# Side-chain requirements for a minibinder against a K Homology domain-containing protein

A phenylalanine on a loop, with acidic residues nearby, marked one end of the site studied on this K Homology domain-containing protein. The other end was a largely hydrophobic helical surface. The starting design, a 67-residue helical minibinder, lay across both. All structures and outcomes described here are computational predictions, and none was tested experimentally.

Target sequence: MLEIGNIKVPFARIGVLIGKEGTVKAKIEEEGKAKLDIDSENAIVTVYQKNDPLKALMALNVVQAIARGFNPEKAMLLFDDSVQLIVISIKEFVNKDAKRIKEIRGRLIGKEGHTREIIEELTGTYISISGNTVSILGDFISIQYAREAVNMILQGRKHKTVYSYLEKNVGELKFRKMEESFGGS

Starting binder sequence: DVDILLKILEALLKQAGESQKSTIEKLYRALKKLKSSGDSSSSNQSVFQQALNAIKQIKRRIRRQRQ

This is the structural model for those sequences.
Amino acid sequence: MLEIGNIKVPFARIGVLIGKEGTVKAKIEEEGKAKLDIDSENAIVTVYQKNDPLKALMALNVVQAIARGFNPEKAMLLFDDSVQLIVISIKEFVNKDAKRIKEIRGRLIGKEGHTREIIEELTGTYISISGNTVSILGDFISIQYAREAVNMILQGRKHKTVYSYLEKNVGELKFRKMEESFGGS
Amino acid sequence: DVDILLKILEALLKQAGESQKSTIEKLYRALKKLKSSGDSSSSNQSVFQQALNAIKQIKRRIRRQRQ
Repeated sequence: MLEIGNIKVPFARIGVLIGKEGTVKAKIEEEGKAKLDIDSENAIVTVYQKNDPLKALMALNVVQAIARGFNPEKAMLLFDDSVQLIVISIKEFVNKDAKRIKEIRGRLIGKEGHTREIIEELTGTYISISGNTVSILGDFISIQYAREAVNMILQGRKHKTVYSYLEKNVGELKFRKMEESFGGS
Repeated sequence: DVDILLKILEALLKQAGESQKSTIEKLYRALKKLKSSGDSSSSNQSVFQQALNAIKQIKRRIRRQRQ
């Protein structure tokens, strides 16, 4: 079997990746036509393809989503061609300044998690803030609006400005999704 | 992991209709240039995510045209 890649997975996420009685790991292997080698001691997950390198890359993408804090049910959506994952490094925006990283994380989460929840609701995406990353999971149309909202927060824009952007563009988002449903490829 | 992405694009090119070939060739060239330049952008995962997302869209378009 040919190795597709490996990912360092936070120790706290290894159990989630395996799942009760190994059922999450088995599901990823089945959908990805792949084998997962989970090195729990070093927290490294290696994905091996059987005969479908694209499916195995999708399995690696699912492992990455679980590592970034998405529950397995949501992460499995990445086996759908229309669903995407974007991982944004916070430290790249703030030149690895630890105080700025903590500040930016707080702005992304917002008071009682409201900022993240508002972006998720307005765009129909899922957002996870884990360590030095913010990750977005959603369909290929919705995810672009959520990405822009997150980028605006990372750049220091006020939350009011971010919400106005999303509210102003929700009609365009809905139109583009409707256009895609009617075969606008 | 750029090499595996390039191999997937080569396989997709064999399945592509006329409308997808230009897109696949552009992505292939971009990945080859990125591999040869040794560009140390922020993260391997960023390049991987972008390329995989693009490949998924190409595959989706090929599938829809065969229906």

The binder's third helix made most of the contacts, while its first helix touched target I4, P53 and L54. In each round, a script mutated the best binder so far, the incumbent, and the variant was compared with it.

## 1. R60Y

Binder R60, in the third helix, lay against target F140 and formed a salt bridge with target E180. R60Y was predicted to improve binding by a wide margin, and the variant became the incumbent.

The tyrosine kept contact with both residues and also reached target D81 and S82. Binder R61 took over the salt bridge to E180, binder K59 met D81, and the backbone of binder N53 gained a hydrogen bond to target Q84. A broad aromatic ring plausibly filled the space between these loops better than a flexible arginine.

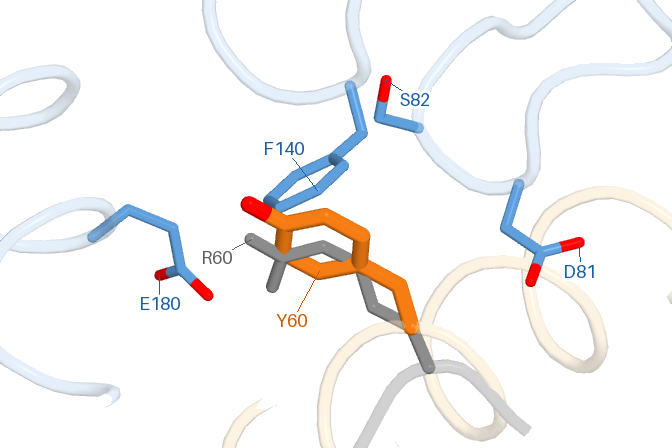
R60Y beside target D81, S82, F140 and E180, with the old side chain gray, the new one orange and target residues blue. Only one of the repeated predictions is pictured each time, with dashes for its possible hydrogen bonds; the description keeps to bonds found in a majority of the models.

## 2. F48K + Q57M + K59R + R64K

In the third helix, F48 rested on target L57, Q57 on target F140, and K59 on target L54 and D81, while R64 hydrogen-bonded to the backbone of target S181. With these mutations introduced, the design became a tighter predicted binder and replaced the incumbent.

Binder M57 stayed on F140, a suitable partner for a nonpolar side chain. R59 added a salt bridge to D81, although it lay near the like charge of target K55. K48 made no persistent contact, and K64 only grazed S181. The gains at 57 and 59 may have outweighed these losses, but no mutation was isolated.

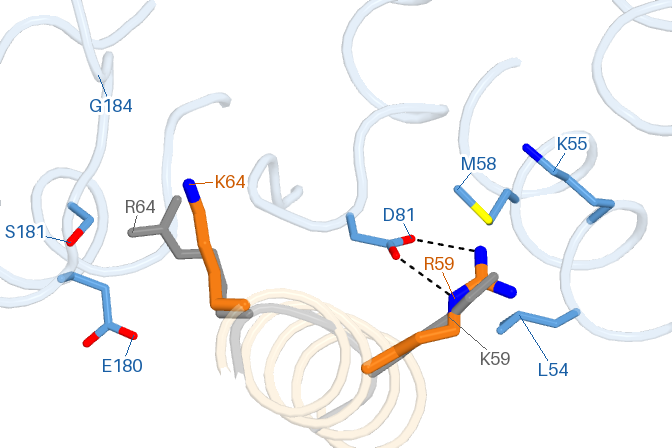
K59R and R64K with target L54, K55, M58, D81, E180, S181 and G184.

## 3. I8L + L52F + N53D + R61Y

Binder I8, in the first helix, touched target P53 and L54, and binder L52 touched target L57 and N61. Binder N53 hydrogen-bonded to target Q84 and L85, and binder R61 paired with target E180. Given these mutations, the design was predicted to bind worse, so the incumbent stood.

F52 extended to target L54 and M58, but L8 lost P53 and D53 lost both hydrogen bonds. Y61 touched target F140 and traded the salt bridge for a hydrogen bond to E180. Aspartate's side chain cannot donate a hydrogen bond as asparagine's does, which may have contributed.

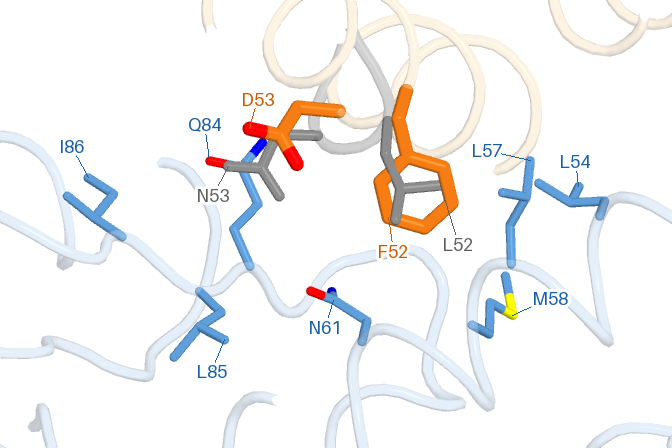
L52F and N53D with target L54, L57, M58, N61, Q84, L85 and I86.

## 4. I8V + Q49R + M57P + R61M

Binder I8 sat on target P53 and L54, Q49 brushed target L85 and V87, M57 lay on target F140, and R61 paired with target E180. Binding of the variant was expected to fall far below that of the incumbent, and it was discarded.

V8 and P57 kept their partners, and R49 settled against L85 and V87. M61 touched F140 but gave up the salt bridge. Proline lacks the backbone hydrogen a helix needs, so strain in the main binding helix was a plausible, though unisolated, cause.

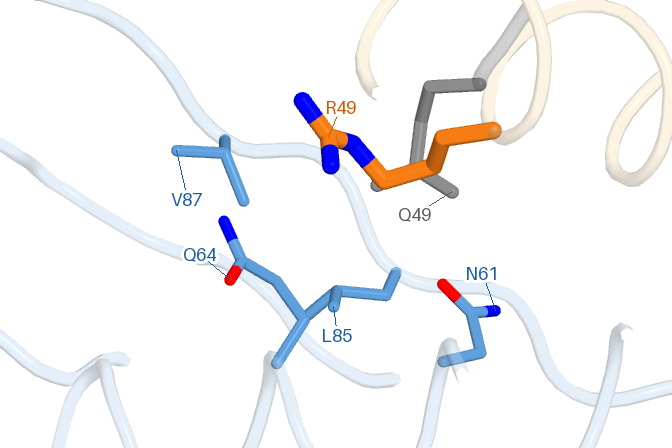
Q49R with target N61, Q64, L85 and V87.

## 5. K32R

Binder K32, in the second helix, had no lasting contact with the target. The predicted binding of K32R was judged equivalent to the incumbent's, and the mutation was not kept.

The arginine likewise stayed clear of the target, as suited a neutral result. A new hydrogen bond between binder S42 and target E92 brought no evident benefit.

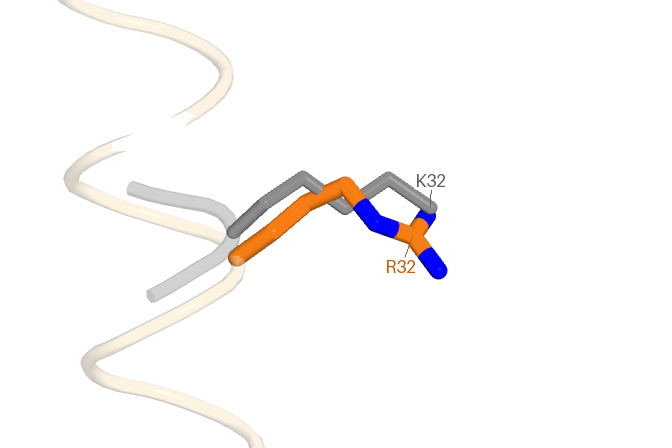
K32R, with no target residue close enough to be drawn.

## 6. I4W + N53Q + K56Y + R63K

Binder I4 touched the target's own I4, binder N53 bonded to target Q84 and L85, and binder R63 formed a salt bridge with target D81. Binder K56 lay against target M58 and D81 and hydrogen-bonded to the backbone of target L78, D80 and V83. In the modelled complex, the variant bound far less favorably than the incumbent and was dropped.

No reliable binding arrangement emerged, so new contacts could not be read. Lysine's ammonium group can donate to several backbone carbonyls at once, and tyrosine probably could not replace it.

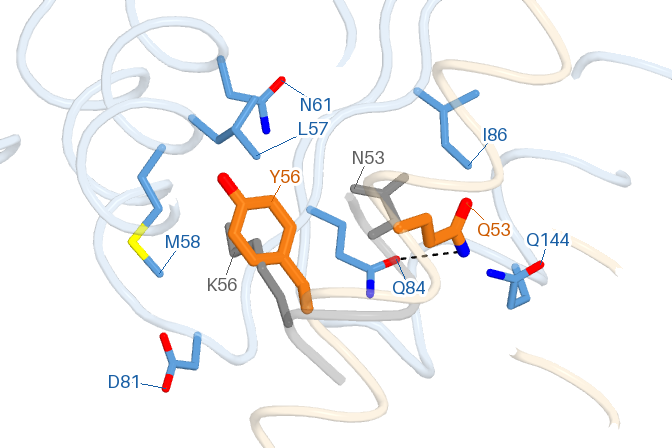
K56Y and N53Q with target L57, M58, N61, D81, Q84, I86 and Q144.

## 7. N53Q

Binder N53 lay against a target strand, bonding through its own backbone to Q84 and also to the backbone of L85. N53Q alone was predicted to impair binding, and the asparagine was retained.

Glutamine kept the Q84 contact and the L85 bond, but the hydrogen bond to Q84 disappeared. Binder Y60 gained contact with target E180. The extra methylene may have disturbed the close approach of helix to strand. The predicted loss was smaller than in round 6, implicating the other mutations there as well.

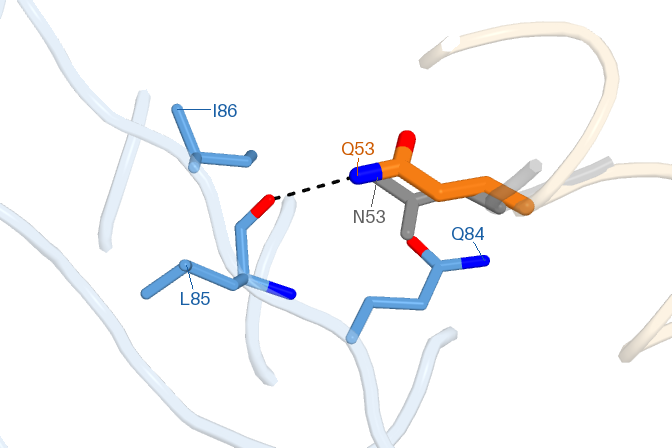
N53Q with target Q84, L85 and I86.

## 8. S42I

Binder S42, early in the third helix, made only glancing contact with target E92. With S42I, the design was predicted to be neither a tighter nor a weaker binder, and the incumbent remained.

Isoleucine was equally distant from a firm contact, and an acidic neighbor presumably offered it little hydrophobic surface.

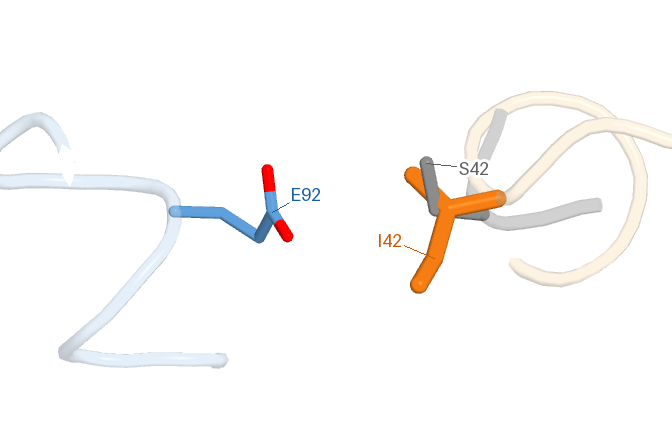
S42I with target E92.

## 9. Q49Y + L52Q + K56F + Y60A

Binder Q49 skimmed target L85 and V87, and L52 rested on target L57 and N61. K56 bonded to the target backbone around D80, while Y60 now lay against target D81, S82, F140 and F182. With these mutations, the design was expected to bind far worse, and it was set aside.

The variant could not be placed on the target with confidence. It lacked the lysine's hydrogen-bond donor, the tyrosine's ring and a hydrophobic contact at 52, any of which could have mattered.

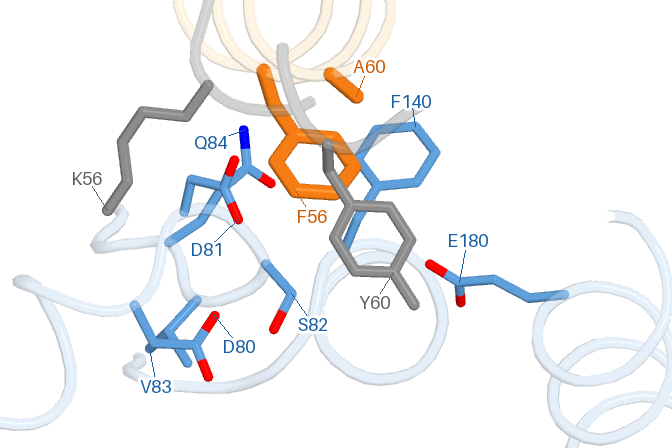
K56F and Y60A with target D80, D81, S82, V83, Q84, F140 and E180.

## 10. K26H

Binder K26, in the second helix, did not steadily touch the target. Binding of K26H was expected to stay level with the incumbent, which was kept.

Histidine found no partner either, suggesting that this position lay outside the interface.

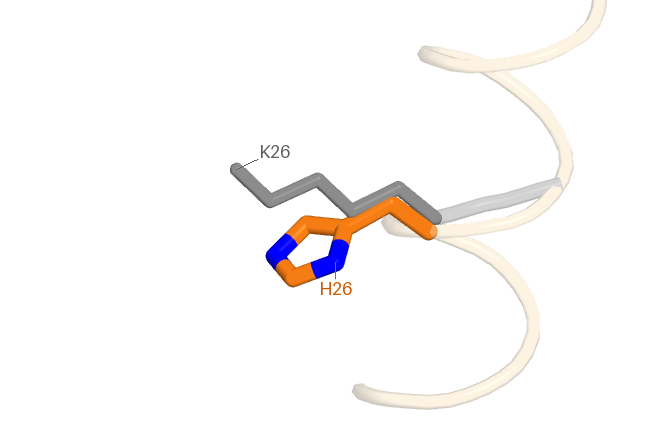
K26H, with no target residue near enough to appear.

## 11. N53L + K56V + R59W + R61Y

Binder N53 and K56 supplied hydrogen bonds to the target between L78 and L85, while R59 and R61 formed salt bridges with target D81 and E180, respectively. The variant's predicted binding was judged far worse than the incumbent's, and it was not adopted.

Its position on the target was uncertain. Replacing these polar groups with largely hydrophobic ones probably left the target's carbonyls and carboxylates without suitable partners.

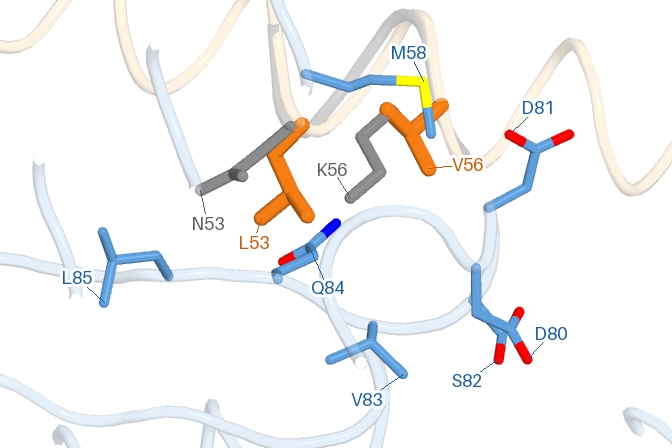
K56V and N53L, overlaid on the earlier design's pose, with target M58, D80, D81, S82, V83, Q84 and L85.

## 12. I8W + N53G + K56Y + R63Y

Binder I8 contacted target P53 and L54, N53 and K56 bonded to the target backbone, and R63 paired with target D81. In the computed complex, the variant bound much less favorably, leaving the incumbent in place.

Again no dependable arrangement was found. Lost polar contacts, a helix-weakening glycine and crowding by tryptophan were all possible causes. Rounds 6, 9, 11 and 12 shared the removal of K56, which pointed to that lysine, although it was not mutated alone.

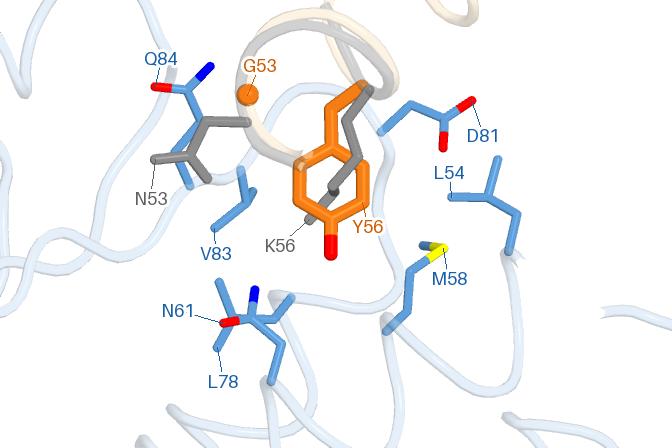
K56Y and N53G, overlaid on the earlier design's pose, with target L54, M58, N61, L78, D81, V83 and Q84.

## 13. M57L

Binder M57 rested on target F140. M57L made no difference to predicted binding, so methionine stayed.

Leucine covered the same ring, suggesting that either helix-compatible nonpolar side chain sufficed. New hydrogen bonds from binder Q49 to the target L85 backbone and from binder Y60 to target E180 gave no net predicted gain.

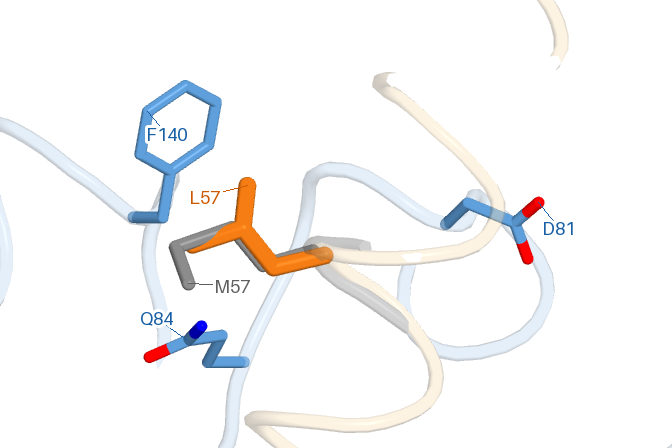
M57L with target D81, Q84 and F140.

## 14. L5V

Binder L5, in the first helix, only just reached target L57. Once L5V was introduced, the design became a weaker predicted binder, and leucine was retained.

Valine made the same marginal contact and binder L52 gained target M58, so the contacts did not explain the result. The smaller, β-branched residue may have supported the binder's helical fold less well.

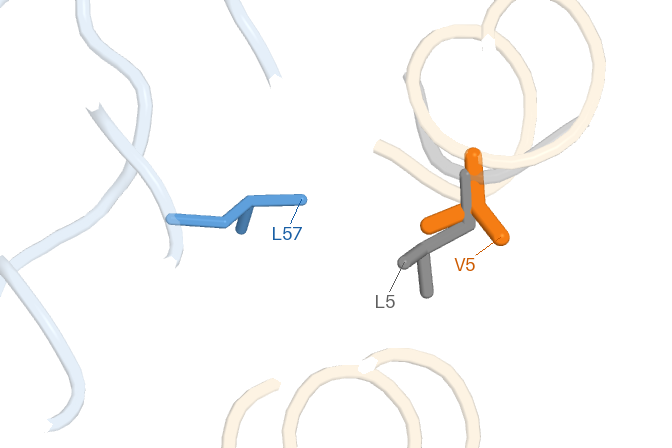
L5V with target L57.

## 15. Q49G

Binder Q49, in the third helix, lightly touched target L85 and V87. Given Q49G, the design was expected to bind no differently, and the mutation was not carried forward.

Glycine had no stable contact with the target, implying that the glutamine had contributed little.

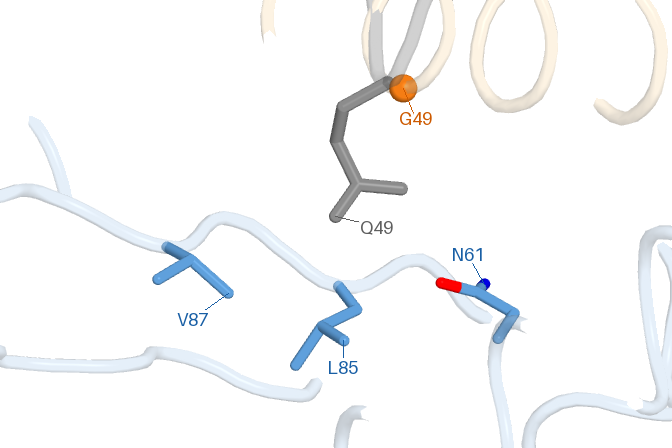
Q49G with target N61, L85 and V87.

## What the predictions favored

The best design came from round 2 and carried F48K + Q57M + K59R + R60Y + R64K. It had a confidently modelled interface and was predicted to bind far better than the starting design.

Final binder sequence: DVDILLKILEALLKQAGESQKSTIEKLYRALKKLKSSGDSSSSNQSVKQQALNAIKMIRYRIRKQRQ

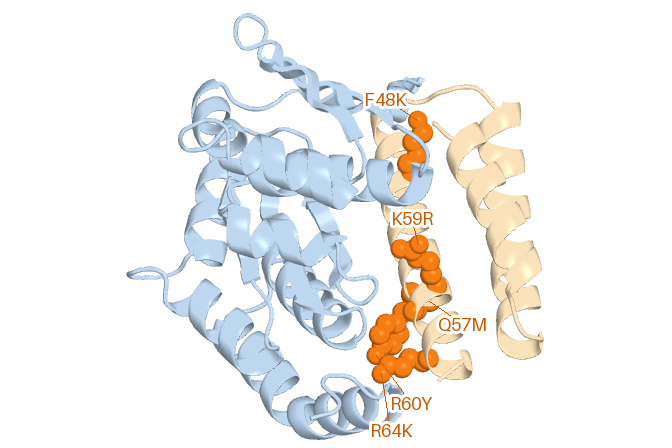
The final complex, with the target pale blue, the binder pale orange and the side chains that differ from the start as orange spheres.

The predictions favored tyrosine at binder position 60, against target D81, S82, F140 and F182, with methionine or leucine at 57 also covering F140. They favored asparagine at 53 beside the target strand and, on evidence from combined mutations only, lysine at 56 to bond with the backbone of target L78, D80 and V83.

In the best model, binder arginines 59 and 63 paired with target D81, and arginine 61 with target E180. Aliphatic residues at binder positions 4, 8, 52 and 55 covered target I4, P53, L54 and L57. The substitutions tried singly at 26, 32, 42 and 49 were neutral. The predictions argued against lengthening binder N53 or shortening L5 and, less directly, against removing K56, stripping the salt bridges or placing proline in the third helix.